Researcher: The target is a DUF2249 domain-containing protein from Duganella: MNSALAPGASSRLLDVGGLEPPEPMVRILEALDTLAPPERLRVLIDREPVPLYRILLRNGYQYHSAVTDEQRYQVTIWLADGA

The starting design is a 94-residue minibinder: ERERERRERERRERERRERTARLIFRMFGGPDKDDPEVLEIVLKLLEGGVKDPEAIAELKKEIKKNRDKFSPDFYQFLIYQLEQAEYRLKKENQ

The predicted pose of the binder on its target:
Amino acid sequence: MNSALAPGASSRLLDVGGLEPPEPMVRILEALDTLAPPERLRVLIDREPVPLYRILLRNGYQYHSAVTDEQRYQVTIWLADGA
Amino acid sequence: ERERERRERERRERERRERTARLIFRMFGGPDKDDPEVLEIVLKLLEGGVKDPEAIAELKKEIKKNRDKFSPDFYQFLIYQLEQAEYRLKKENQ
């Protein structure tokens, strides 16, 4: 339901669950380096990456965080319009 | 021959870690990119995580010693990564 925000929007799924630190962050950063509108990056991660959120905003991204179960998070990231 | 392949793999992994460190500095801002102590700390973190409590404690000590060289967000993020590594080690021992 949440992935159908706009017609023609595309998303790339990145599941970093079970990876040892800092590999989840490394893979997220690598994916962000190639992310371009209208593509969104959907990240599945075991713990909420709260320290990442301010960094995303400072670098022109927006995000939406949702809990998919008690121990997992889905963070959707995209470039802000007009960045 | 086989040692040569191992050395080449290690070199490619080292190059990936260096590129990732540059991305980290760019995204998190703040630290002096030319400071060898800051770069060494980040590279140690990137070597696939820290798998033993003494290595984690040592890296935390180095990060705290160089705290003024990190932006507050970068410092908190580095410490967060090490705390997650400690948590995973505790779970693996159960």
């Amino acid at each position: 339901m949440n992935s159908a925000l706009a017609p023609g929007a595309s998303s790339r799924l990145l599941d970093v669950g079970g990876l040892e630190p800092p590999e989840p962050m490394v893979r997220i950063l690598e994916a962000l380096d190639t992310l371009a509108p209208p593509e969104r990056l959907r990240v599945l991660i075991d713990r909420e990456p709260v320290p990442l959120y301010r960094i995303l905003l400072r670098n022109g991204y927006q995000y939406h965080s949702a809990v998919t179960d008690e121990q997992r998070y889905q963070v959707t990231i995209w470039l802000a319009d007009g960045a | 021959e086989r040692e040569r392949e191992r050395r080449e793999r290690e070199r490619r992994e080292r190059e990936r870690r260096e590129r990732t460190a540059r991305l980290i500095f760019r995204m998190f801002g703040g630290p002096d990119k030319d400071d060898p102590e800051v770069l060494e700390i980040v590279l140690k973190l990137l070597e696939g995580g820290v798998k033993d409590p003494e290595a984690i404690a040592e890296l935390k000590k180095e990060i705290k010693k160089n705290r003024d060289k990190f932006s507050p967000d970068f410092y908190q993020f580095l410490i967060y990564q090490l705390e997650q590594a400690e948590y995973r080690l505790k779970k693996e021992n159960q």

Where do they meet?

Modeller: Mainly along the binder's first and fourth helices. The target offers a nonpolar patch around M25, L29 and I55, prolines P21, P22 and P51, and a charged rim including E23, E30, R47, R54 and R58. Every structure and outcome here is computed rather than measured. Each trial mutates the baseline, the best binder so far.

Researcher: The first trial pairs F28E with Y80N. F28 rests on target I55, while Y80 covers target P51 and hydrogen-bonds to the E48 backbone. What happens?

Modeller: It is a large predicted loss, with no reliable placement of the binder. Replacing both rings with polar groups probably strips away nonpolar contact.

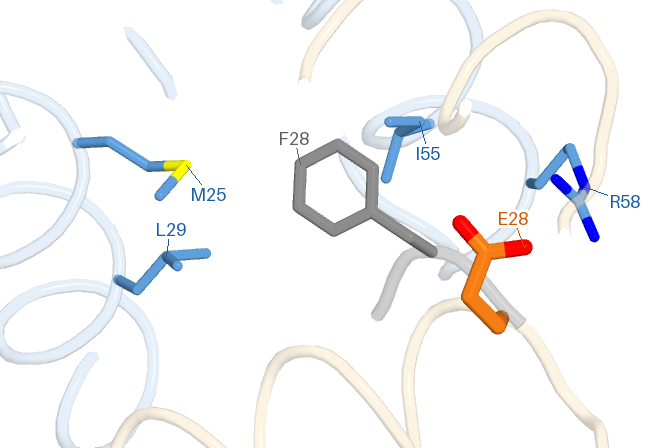
F28E by target M25, L29, I55 and R58, with old side chains gray, new ones orange and target residues blue. Here and below, any dashes link polar atoms that lie close in one sampled model; the text counts only contacts that most of the models share.

Researcher: What about R16M, F77Y and Q84K? R16 forms salt bridges with target E23 and E30, F77 touches target M25, and Q84 meets target P21.

Modeller: Predicted binding is much weaker, and the docking is uncertain. Lost salt bridges or a buried hydroxyl could be responsible, but the mutations cannot be separated.

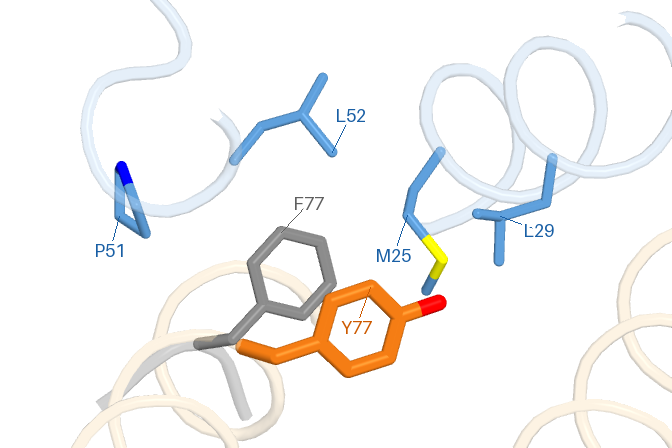
F77Y, laid onto the earlier design's pose, by target M25, L29, P51 and L52.

Researcher: And R16F with A85M? R16 has those salt bridges, and A85 grazes target P21.

Modeller: The pair is expected to hurt. M85 lies against target P21 and P22, but F16 only brushes target E30. The added packing probably cannot repay the lost charge pairing.

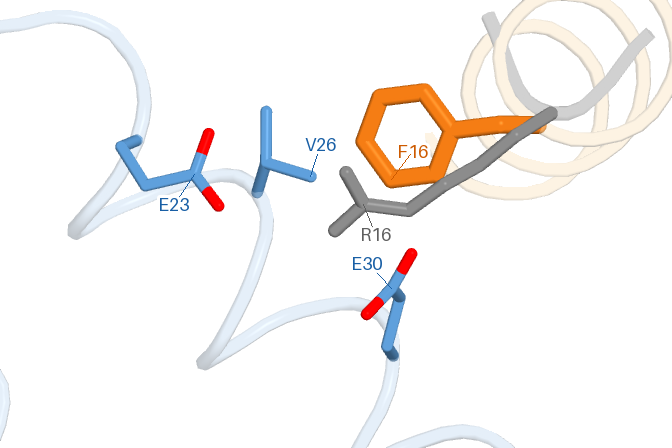
R16F by target E23, V26 and E30.

Researcher: Next come F28Y and L46T. F28 contacts target I55, and L46 lightly touches target P22 and V26.

Modeller: This is far inferior by the score, with no dependable pose. Both add a hydroxyl near nonpolar surface, where shedding water may be costly.

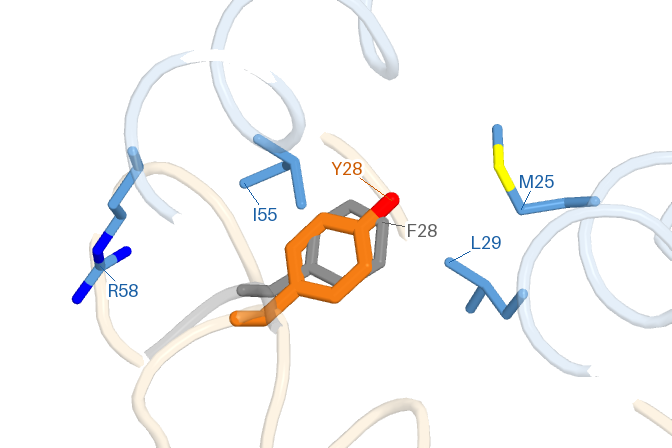
F28Y by target M25, L29, I55 and R58.

Researcher: How do Y80D and Q84V fare? Y80 contacts target E48 and P51, and Q84 touches target P21.

Modeller: They are predicted to be neutral, so the baseline stays. D80 still meets target P51 and forms a salt bridge with target R47, while V84 touches target P21 and R47. These contacts may offset the lost ring and hydrogen bond.

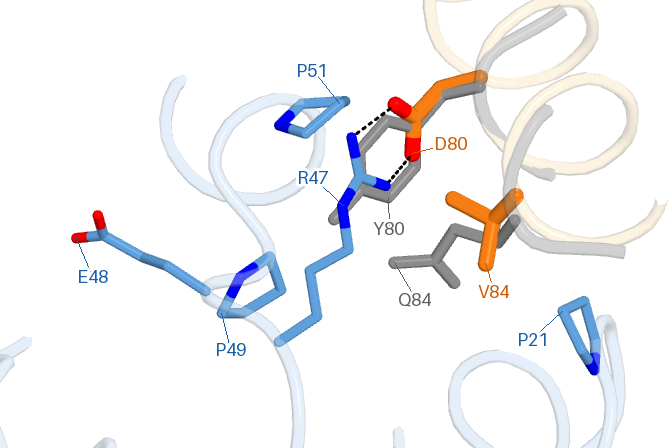
Y80D and Q84V by target P21, R47, E48, P49 and P51.

Researcher: Take L45I and L46Q, in the second helix. L45 leans on target P22, and L46 skims target P22 and V26.

Modeller: That is a predicted loss. I45 keeps its contact, and Q46 only grazes target P22. Elsewhere, contacts shift toward target M25 and L29 and away from D33 and Y61, so the binder may sit differently.

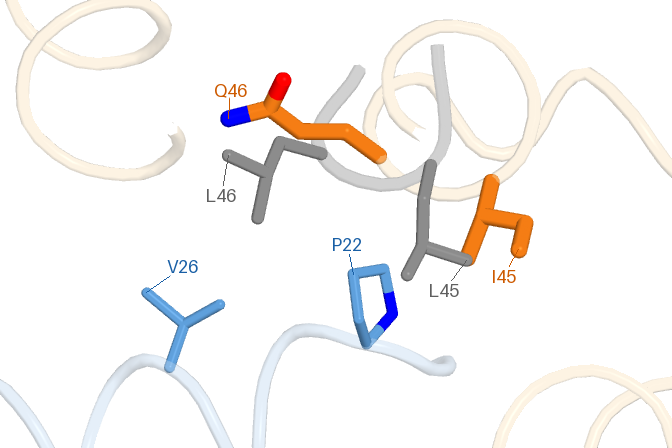
L45I and L46Q by target P22 and V26.

Researcher: What of M27F with Y87E? M27 lies among target L29, I55, N59 and Y61, with a backbone hydrogen bond to N59. Y87 hardly reaches target R47.

Modeller: Predicted binding is stronger, and this becomes the baseline. F27 keeps those contacts and adds target L32, while E87 forms a salt bridge with target R47. Fuller packing and charge pairing could both contribute.

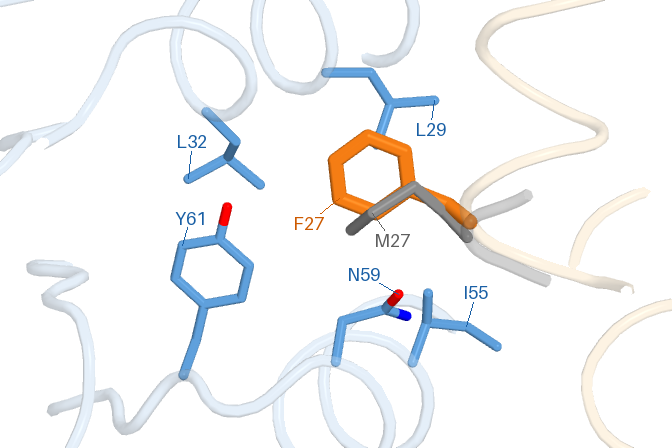
M27F by target L29, L32, I55, N59 and Y61.

Researcher: Now L23Y and R88K. L23 contacts target L29, E30 and D33. R88 lies along target E20 and hydrogen-bonds to the G18 backbone.

Modeller: These are predicted to be deleterious. Y23 adds a hydrogen bond to target D33, but K88 retains only the target E20 contact. Lysine may be too short to replace arginine's backbone bond.

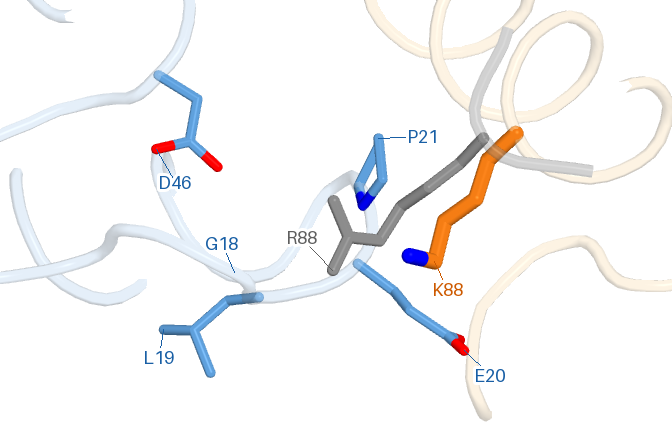
R88K by target G18, L19, E20, P21 and D46.

Researcher: Suppose I24R, L45F and E87D come together. I24 brushes target L29, L45 meets target P22, and E87 pairs with target R47.

Modeller: They are expected to hurt badly, and no convincing complex emerges. A charge beside leucine, a bulkier ring and a shorter acid are all plausible causes.

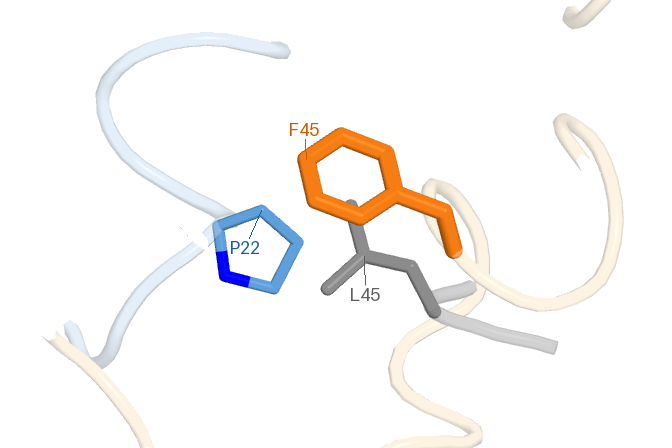
L45F by target P22.

Researcher: And L46M with E87N? L46 has slight contact with target P22 and V26, and E87 has its salt bridge.

Modeller: The result is inferior by the score. M46 settles against both target residues, but N87 scarcely reaches target R47. That suggests the salt bridge matters more than the extra packing.

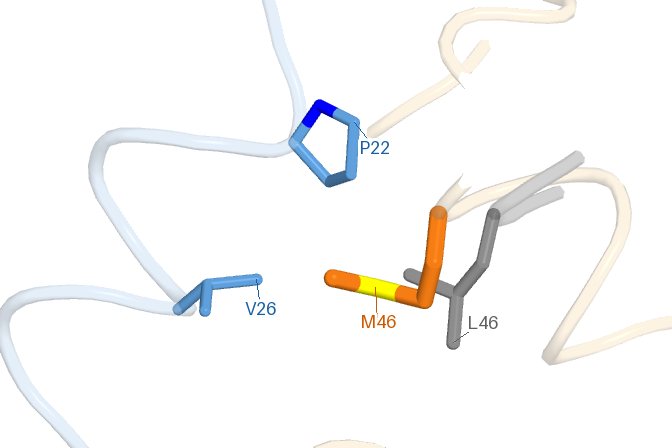
L46M by target P22 and V26.

Researcher: Consider F27M, Y80L and Q81M. F27 sits among target L29, L32, I55, N59 and Y61. Y80 meets target E48 and P51, and Q81 touches target P22.

Modeller: Predicted binding is far weaker. M27 gives up target L32, L80 loses the bond to target E48, and M81 moves from target P22 to P51. These losses may add up.

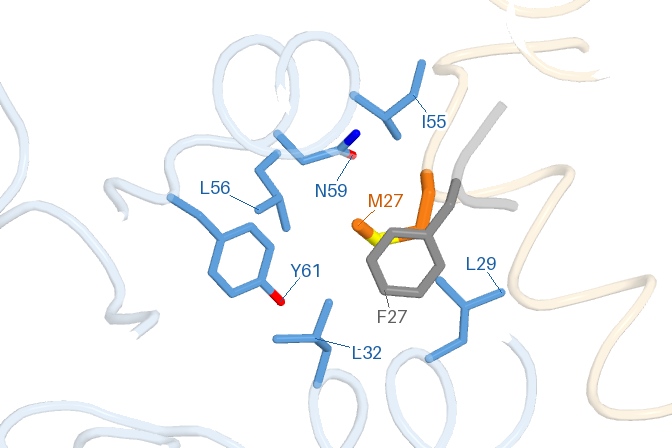
F27M by target L29, L32, I55, L56, N59 and Y61.

Researcher: What about D73W with Q81M? D73 forms salt bridges with target R54 and R58 and touches I55. Q81 rests on target P22.

Modeller: The combination is expected to hurt. W73 contacts the same residues without charge pairing, M81 adds target M25, and binder F28 loses a backbone hydrogen bond to target R58. Tryptophan may be too bulky here, though M81 could share the blame.

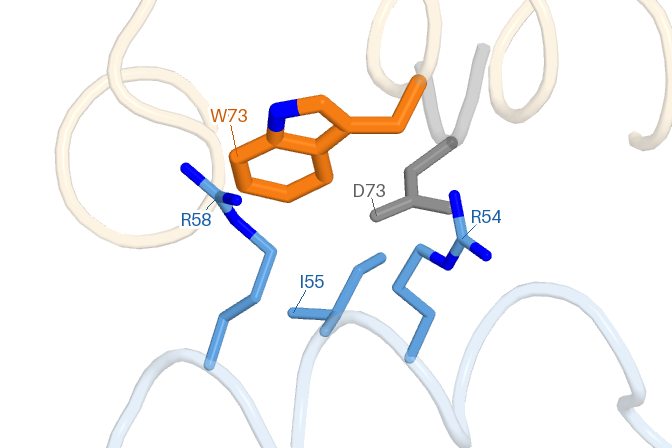
D73W by target R54, I55 and R58.

Researcher: The next trial has F28A, Y80W and Q81N. F28 meets target I55 and R58, Y80 target E48 and P51, and Q81 target P22.

Modeller: It is a predicted gain, and all three enter the baseline. W80 keeps tyrosine's contacts and adds target M25 and P49. A28 still touches target I55, N81 keeps target P22, and binder F77 now reaches target L29 and I55. The smaller side chains may let the rings settle closer.

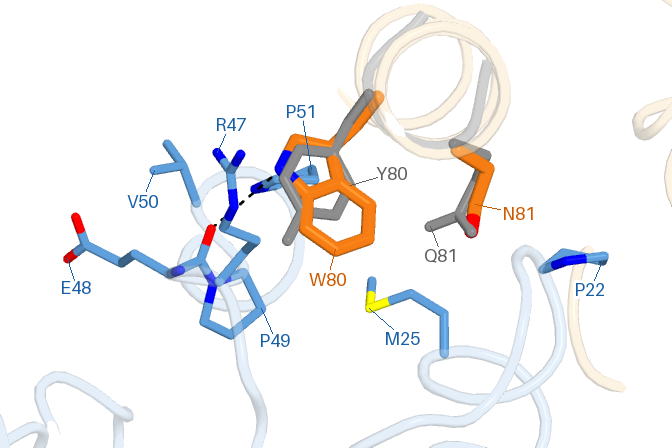
Y80W and Q81N by target P22, M25, R47, E48, P49, V50 and P51.

Researcher: And N81Q with A85T? N81 lies against target P22, and A85 against target P21.

Modeller: They are predicted to be strongly deleterious. Q81 keeps its contact, but T85 only skims target P21. Binder L45, F77 and W80 lose target P22, L29 and M25, respectively. Extra bulk beside the prolines may wedge the surfaces apart.

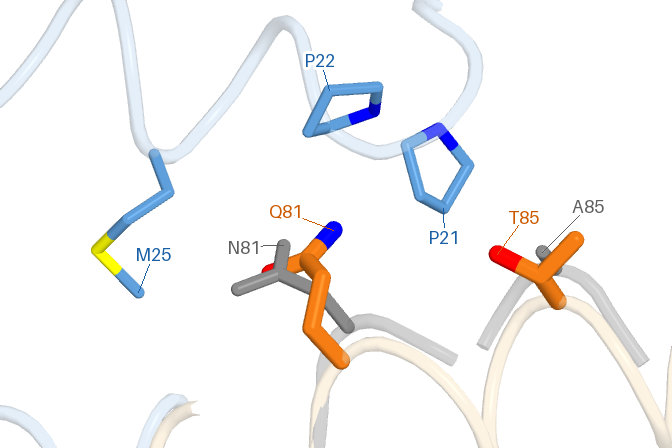
N81Q and A85T by target P21, P22 and M25.

Researcher: How about A28Q and Q76M? A28 touches target I55, and Q76 grazes target P51.

Modeller: That is a large predicted loss. Q28 trades target I55 for a backbone hydrogen bond to target R58, M76 stays marginal, and binder N81 leaves target P22. New hydrogen bonds to R58 apparently cannot replace the packing.

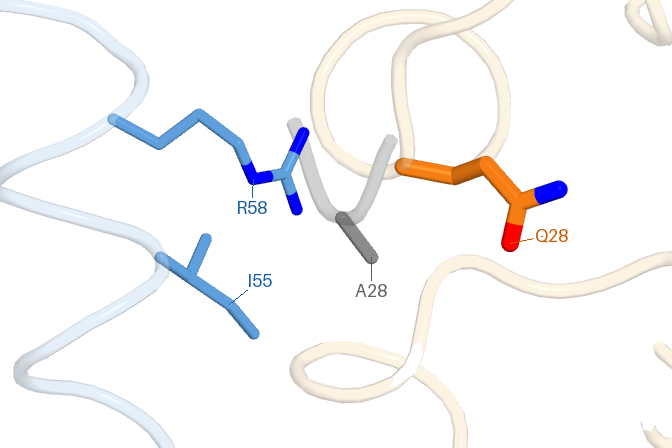
A28Q by target I55 and R58.

Researcher: Then there are E13A and P72E, where neither residue has lasting contact with the target.

Modeller: The pair is superior by the score and joins the baseline. Neither new residue makes steady contact, so the contacts do not explain it. An effect on the binder's helices is possible.

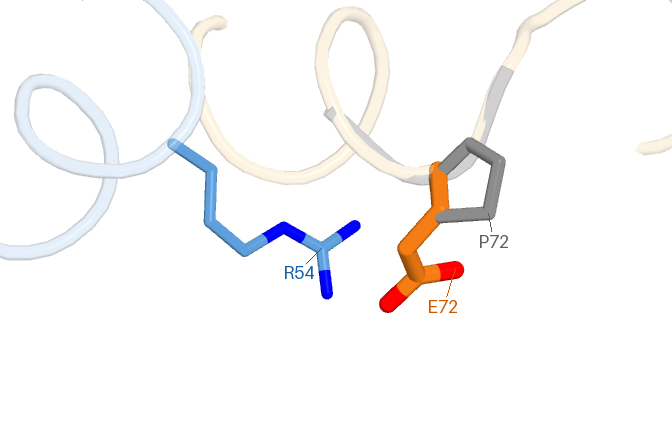
P72E by target R54.

Researcher: What about R17N, D68K and D73N? Only D73 steadily engages the target, through its salt bridges to R54 and R58.

Modeller: Predicted binding is about the same, and the baseline stands. N73 touches and hydrogen-bonds to target R54, while binder R26 gains a backbone hydrogen bond to target R58. These may compensate for the salt bridges.

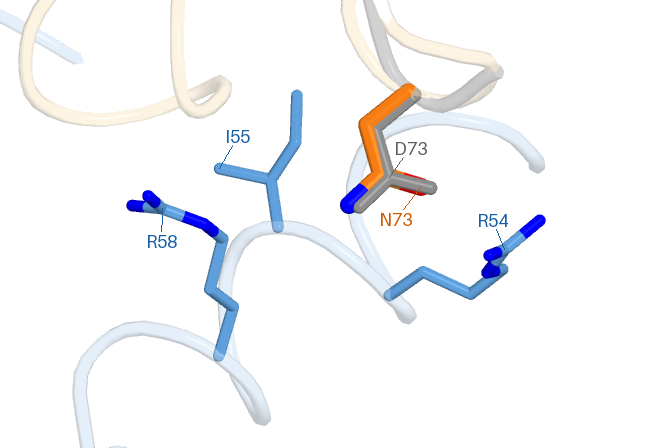
D73N by target R54, I55 and R58.

Researcher: And D73N with D52E and R67K? Again, only D73 has steady contacts, with those target arginines.

Modeller: This too is predicted to be neutral and is not kept. N73 merely brushes target R54, I55 and R58, suggesting that the salt bridges are dispensable in this baseline.

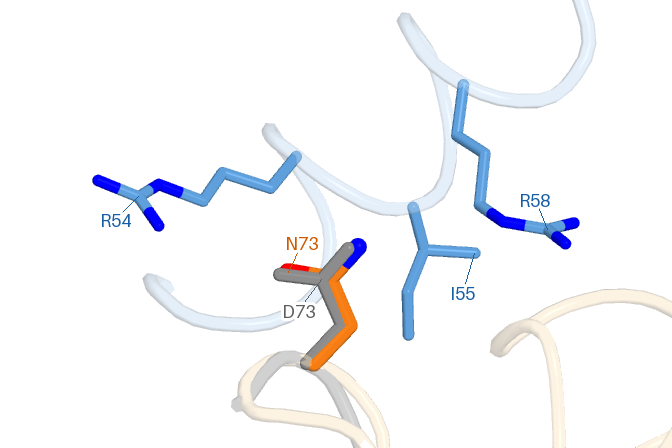
D73N by target R54, I55 and R58.

Researcher: Which design is best overall?

Modeller: The one carrying E13A, M27F, F28A, P72E, Y80W, Q81N and Y87E. Its predicted binding is much stronger than the starting design's, and its interface is modelled with confidence: ERERERRERERRARERRERTARLIFRFAGGPDKDDPEVLEIVLKLLEGGVKDPEAIAELKKEIKKNRDKFSEDFYQFLIWNLEQAEERLKKENQ

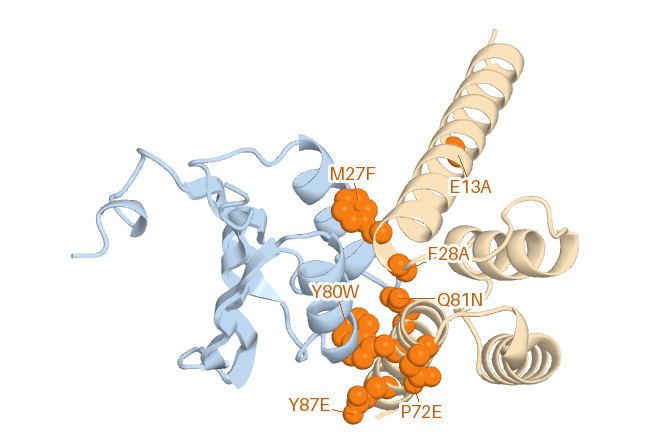
The whole final complex, target pale blue and binder pale orange, with side chains that differ from the start as orange spheres.

Researcher: So what does this target want from a binder?

Modeller: The predictions favor an aromatic core, though mutations always come in groups, so individual credit is inferred. Binder F27 reaches target L29, L32 and Y61, F77 covers target M25, L29 and I55, and W80 spans target M25, P49 and P51. Beside those rings, they favor compact residues: A28 against target I55, and N81 and A85 against the target prolines, with L45 also supporting target P22.

At the rim, they favor arginine at binder 16 for target E23 and E30, glutamate at 87 for target R47, and arginine at 88 for the target G18 backbone. Position 73 accepts aspartate or asparagine. They disfavor designs with polar side chains at 28, replacements for the leucines at 45 and 46, or added bulk at 73, 81 and 85.